# Mutating a nanobody against thioredoxin

The target is thioredoxin: MEQIKELTDEKLANITQNGRVVVEFSADWCPDCRFLEPFMPAIEQDFADAKFYNVDRDESIDIAKKLNIMGIPSFVVYQDGQEIGRLVNKDRKTKKEVEDFLRSLD

The starting nanobody is: DVQLVESGGGSVQAGGSLRLSCAASGRISSIYIVAWFRQAPGKEREFVVAISISTGLTSYADSVKGRFTISVDNAKDTVYLQMNSLKPEDTAVYYCAAIDKDSQFPSDFQYWGLGTQVTVSS

Every structure and change in binding described here is computed, and none is measured.

Round 1. Problem: Binder T58, in the CDR2 loop, only grazes target P31 and R34. What does T58L do? Solution: Predicted binding stays about the same, and the working design keeps threonine. Leucine brushes the same two residues, so this position probably lies too far toward the edge for extra hydrophobic bulk to matter.

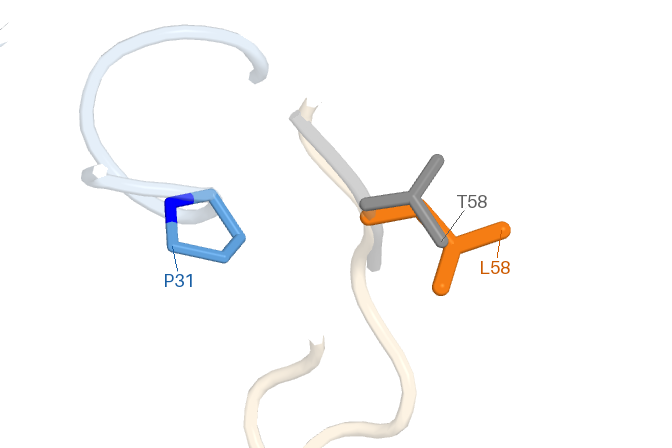
T58L beside target P31, with the old side chain in gray, the new one in orange and the target residue in blue. Throughout, dashed lines are the polar contacts of just the one model drawn; the text follows the consensus of the predictions, so the two can differ.

Round 2. Problem: In the binder's CDR3 loop, F105 rests against target K65 and M70, while D108 forms a salt bridge with that same lysine. How do F105L and D108R fare together? Solution: The variant is a poorer predicted binder and is dropped. Leucine scarcely reaches target M70 and arginine finds no lasting partner, although binder S59 gains packing against target R34. Losing the ring, reversing the charge or both could be responsible.

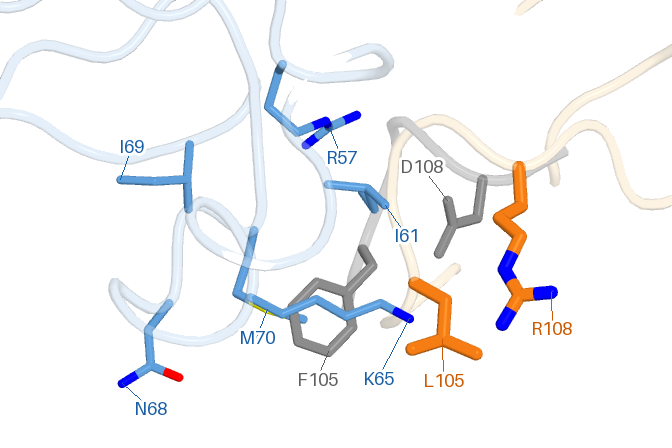
F105L and D108R, with target residues including I61, K65 and M70.

Round 3. Problem: Binder L57, in CDR2, lies against target F35 and R92. What happens with the more polar L57Q? Solution: The mutation is expected to enhance affinity and joins the working design. Glutamine keeps target F35 and trades R92 for P31. Elsewhere, binder S59 and F105 gain packing against target R34 and A64, respectively, and binder S103 replaces K101 in making a backbone hydrogen bond to target K90. Some packing against target K90 and W29 is lost. The benefit may come from the whole interface resettling.

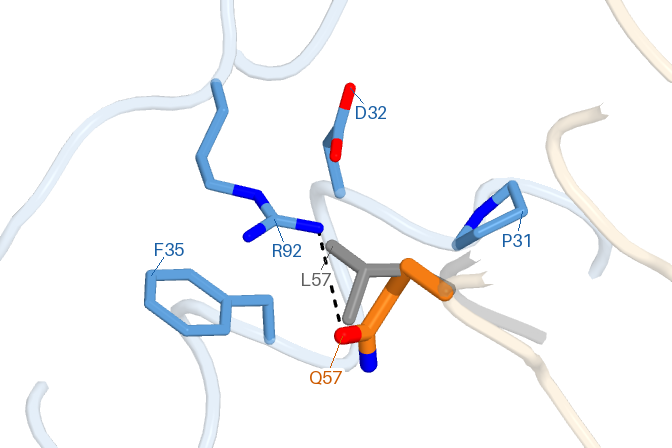
L57Q among target P31, D32, F35 and R92.

Round 4. Problem: Binder S59, in CDR2, hydrogen-bonds to the backbone of target D28 and to target R34, which it also leans against. What is the effect of S59L? Solution: It is predicted to destabilize the complex severely, so serine stays. The variant cannot be placed reliably on the target. Leucine's side chain cannot make serine's hydrogen bonds, and it may also be too large for the space.

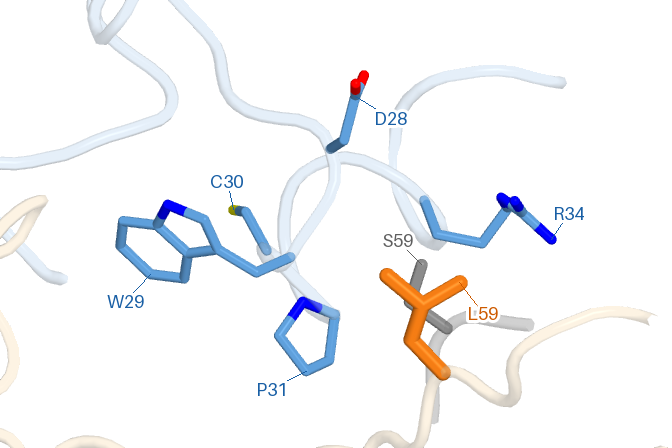
S59L with target D28, W29, C30, P31 and R34.

Round 5. Problem: S59Y keeps a hydroxyl at the binder position that bonds to target D28 and R34, but mounts it on a ring. How does tyrosine compare? Solution: This is a far poorer predicted binder and is set aside. No dependable binding arrangement emerges. A hydroxyl alone is apparently not enough, probably because tyrosine holds it much farther from the backbone than serine does.

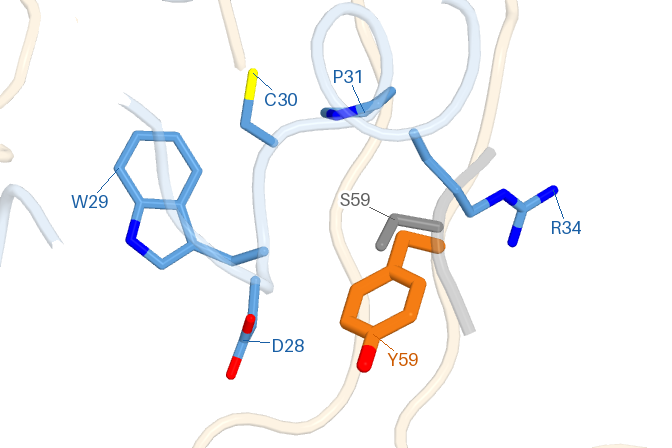
S59Y with target R34 and the stretch from D28 to P31.

Round 6. Problem: Binder P106, in CDR3, now sits against target K65. What follows from P106G? Solution: Affinity is expected to fall, and the working design retains proline. Glycine only skims target W29 and M70. Its neighbors shift too: binder K101 and S107 gain contacts, while F105 leaves target A64 and D108 leaves target W29. Proline's rigid ring may hold the loop in a shape that flexible glycine cannot maintain.

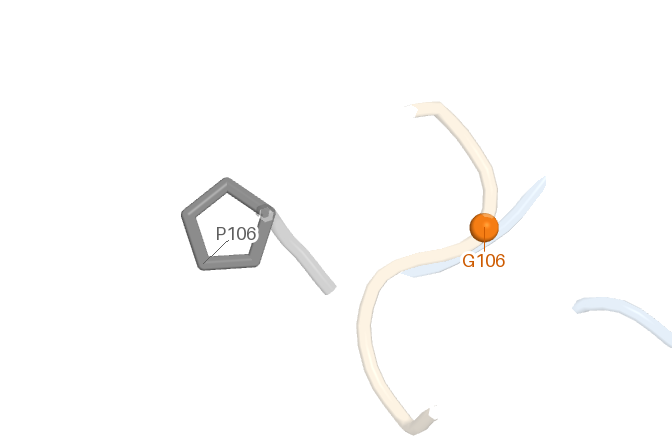
P106G, with the old binder laid onto the new pose.

Round 7. Problem: Binder S52, in CDR2, touches target P31, and binder I99, in CDR3, touches target W29. What do S52Y and I99Y do together? Solution: The pair is expected to reduce affinity sharply and is not kept. The modelled complex is too uncertain to show new contacts. Crowding by a large ring is plausible, but neither mutation can be singled out.

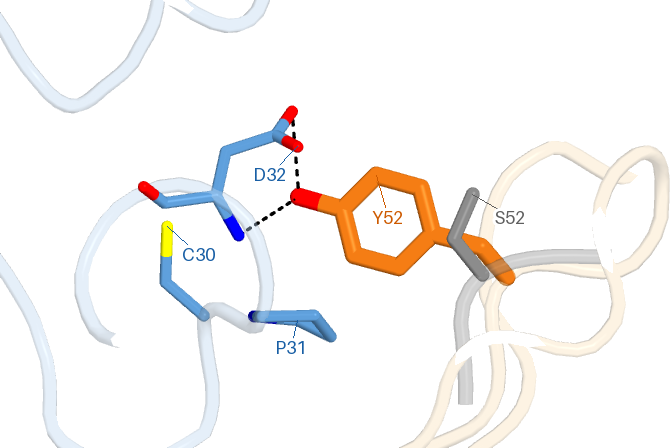
S52Y near target C30, P31 and D32.

Round 8. Problem: Binder Y32, in CDR1, now makes only glancing contact with target D32 and K90. How does Y32K fare? Solution: The variant is a better predicted binder and becomes the working design. Lysine just brushes target K90, and a like-charge encounter between the binder's framework K65 and target R34 disappears. A positive charge might suit the nearby acidic target D32, but no salt bridge appears here, so the direct contacts do not explain the gain.

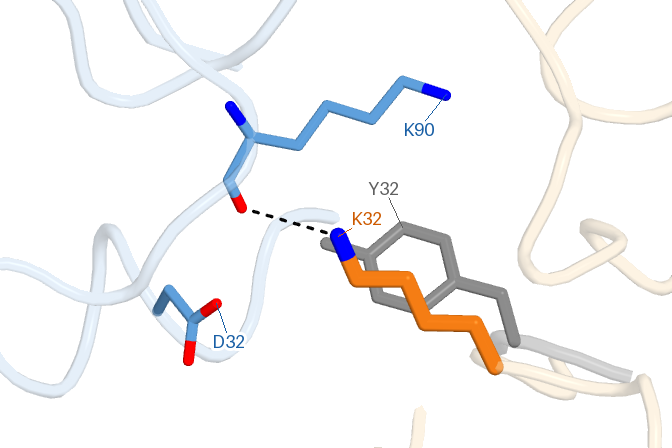
Y32K with target D32 and K90.

Round 9. Problem: Binder T58 lightly touches target P31 and R34, while binder F105 now nestles among target R57, I61, A64, K65 and M70. What comes of T58V with F105R? Solution: A large destabilization of the complex is predicted, and both mutations are discarded. The variant has no trustworthy placement. Arginine is the likelier cause, since it brings positive charge to a hydrophobic patch flanked by basic residues, but valine is not tested alone.

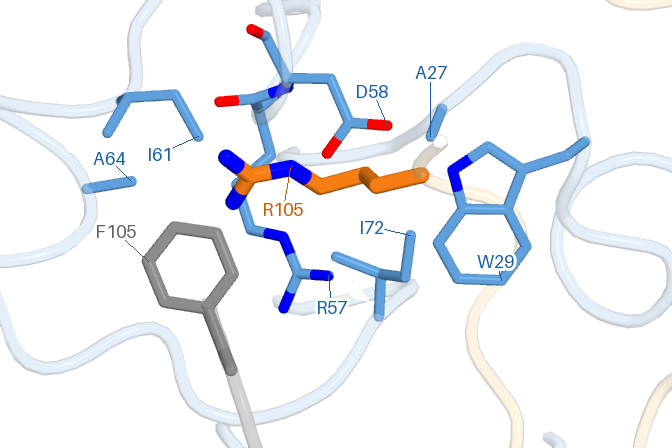
F105R laid onto the earlier design's pose, with target residues including W29, R57, I61 and A64.

Round 10. Problem: Binder T55, in CDR2, touches and hydrogen-bonds to target R92, and binder I99 rests on target W29. What is the result of T55S with I99Q? Solution: Together they are predicted to stabilize the complex, and both enter the working design. Serine has only faint contact with target R92, as does glutamine with target W29. These thinner contacts do not account for the improvement, and the credit cannot be divided between the mutations.

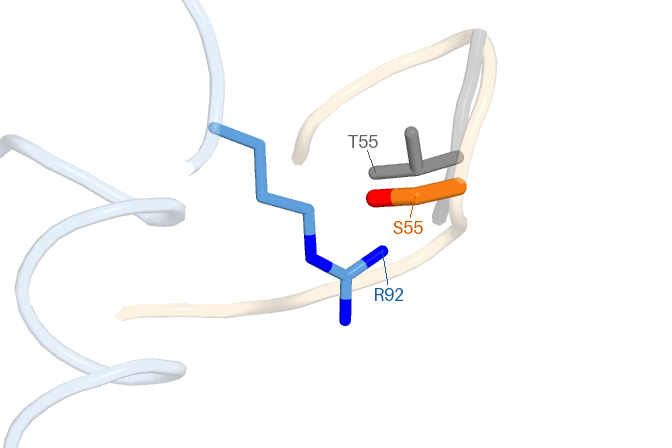
T55S beside target R92.

Round 11. Problem: Binder S52 meets target P31, and binder P106 meets target K65. How does the design respond to S52T and P106E? Solution: It becomes a much poorer predicted binder, so neither is adopted. Threonine grazes target P31 and D32, and glutamate makes no stable contact, despite a charge that could complement target K65. Binder I33 also loses target P31, and binder F105 loses target R57 and I61. As in round 6, removing proline may unsettle CDR3, though threonine could contribute.

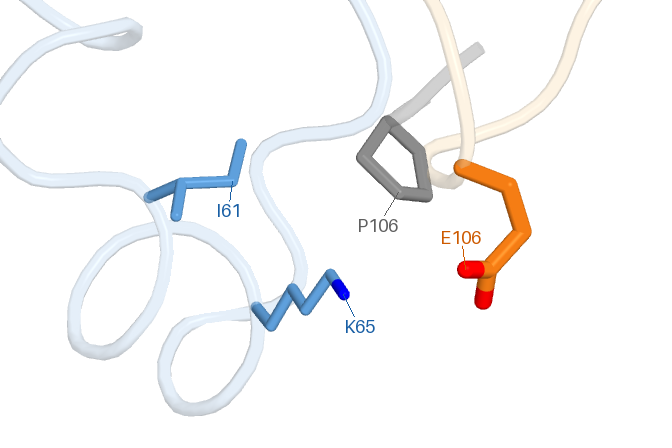
P106E with target I61 and K65.

Round 12. Problem: Binder S52 and Q57 both lie against target P31, and the glutamine also touches target F35. What do S52D and Q57I change? Solution: Expected affinity hardly moves, and the working design stays as it is. Both positions keep their packing, and isoleucine adds target R92, but aspartate sits near the like-charged target D32. Binder K32 gains a salt bridge to that target residue, and binder S103 gains a hydrogen bond to target K90. The gains and the repulsion may cancel.

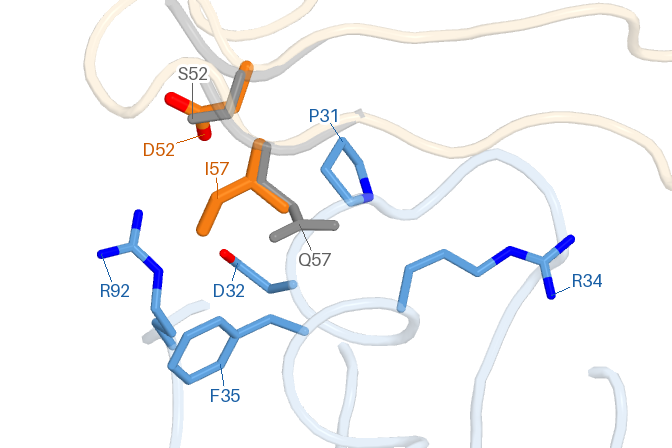
Q57I and S52D among target P31, D32, R34, F35 and R92.

Round 13. Problem: The ring of binder F105 contacts target R57, I61, A64, K65 and M70. What does F105L do on its own? Solution: It is expected to reduce affinity greatly, so phenylalanine remains. Leucine has no persistent hold on the target, and binder P106 slips off target K65. New contacts from binder K32 to target D32 and binder A50 to target P31 do not compensate. The patch seems to need the reach and flat face of a ring as well as hydrophobicity.

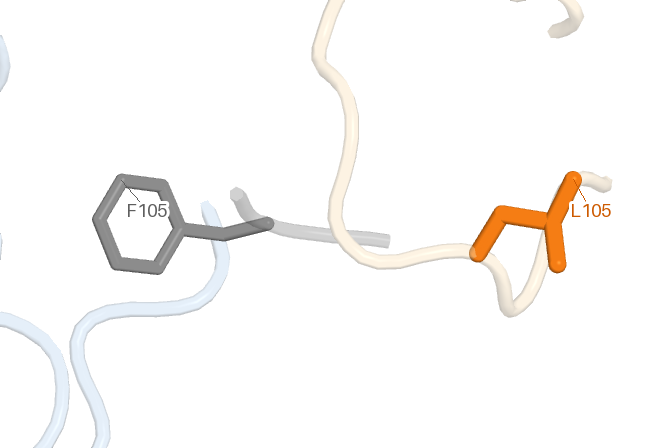
F105L, with the old binder laid onto the new pose.

Round 14. Problem: Binder S59 hydrogen-bonds to target R34 and the backbone of the acidic target D28. How does the positively charged S59K fare? Solution: The complex is predicted to be far less stable, and the mutation is rejected. No convincing bound structure is found. Lysine may be repelled by target R34, but leucine and tyrosine also do badly here, so the simpler inference is that the site needs a small hydrogen-bonding side chain.

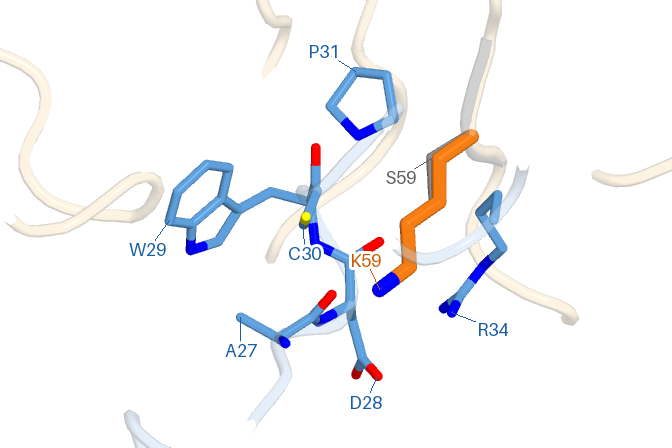
S59K laid onto the earlier design's pose, with target residues including D28, W29 and R34.

Round 15. Problem: Binder D108 now lies against target W29 and forms a salt bridge with target R57, close to the like-charged target D58. What happens with D108W? Solution: The variant is a far poorer predicted binder and is left behind. Tryptophan touches target W29, R57, G71 and I72 and hydrogen-bonds to target D58. However, the salt bridge is gone, and binder P106 loses target K65. The charge pair and the seating of the loop probably matter more than the added surface.

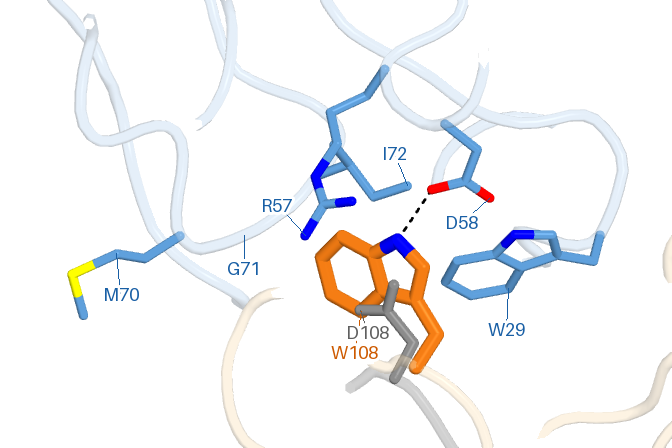
D108W among target W29, R57, D58, M70, G71 and I72.

Round 16. Problem: Binder I51, in CDR2, only skims target P31, while binder F105 covers the target patch around I61, A64 and M70. What is the effect of I51L with F105E? Solution: The pair is predicted to destabilize the complex strongly and is not carried forward. Leucine skims P31 as before, but glutamate keeps just a light touch on target M70. Binder K32 and A50 gain the same contacts as in round 13. That resemblance points to the missing ring, although I51L is not tested separately.

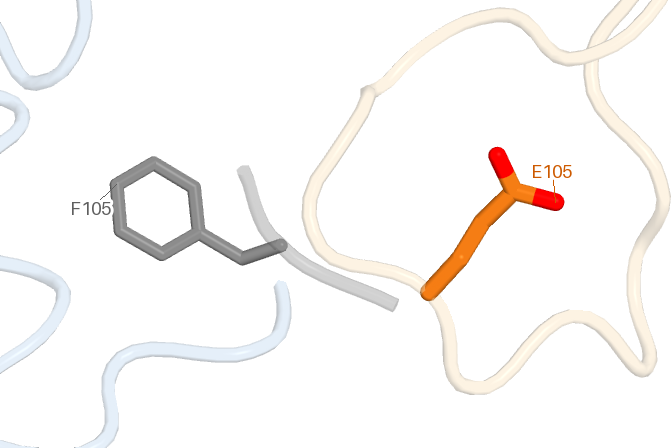
F105E, with the old binder laid onto the new pose.

The best design carries Y32K, T55S, L57Q and I99Q. It is a far better predicted binder than the starting nanobody, and its interface is modelled with moderate confidence.

Its sequence is: DVQLVESGGGSVQAGGSLRLSCAASGRISSIKIVAWFRQAPGKEREFVVAISISSGQTSYADSVKGRFTISVDNAKDTVYLQMNSLKPEDTAVYYCAAQDKDSQFPSDFQYWGLGTQVTVSS

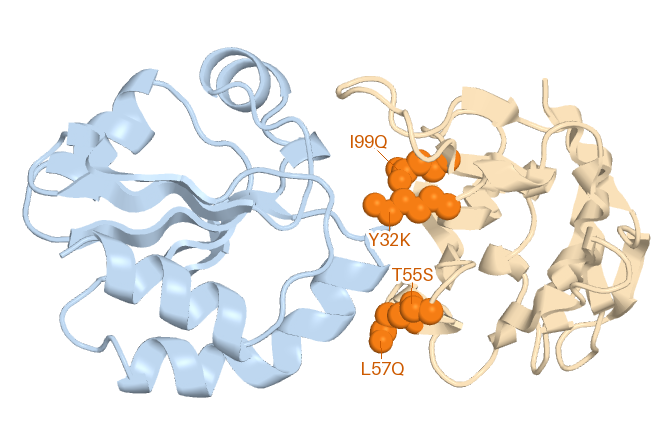
The final complex, with the target in pale blue, the binder in pale orange and the side chains that differ from the start as orange spheres.

So what does thioredoxin want from this binder? In CDR3, the predictions favor phenylalanine at 105, spread across target R57, I61, A64, K65 and M70. They also favor a rigid proline at 106 and an aspartate at 108 that pairs with target R57. In CDR2, they favor a small serine at 59, hydrogen-bonded to target R34 and the backbone of target D28. Binder I33, F47 and F109 pack around target W29, though no round tests them.

Elsewhere, the predictions favor polar side chains on the binder: glutamine at 57 against target P31 and F35, and lysine at 32, which in the final model hydrogen-bonds to the backbone of target K90. Serine at 55 and glutamine at 99 are supported only as a pair.

The predictions argue against enlarging binder S59, replacing the ring of F105 with a smaller or charged side chain, removing P106, or trading the charge of D108 for bulk. They also give little reason to chase contacts for their own sake: D108W touches more of the target and sharply lowers predicted affinity, while T55S with I99Q touches less and raises it.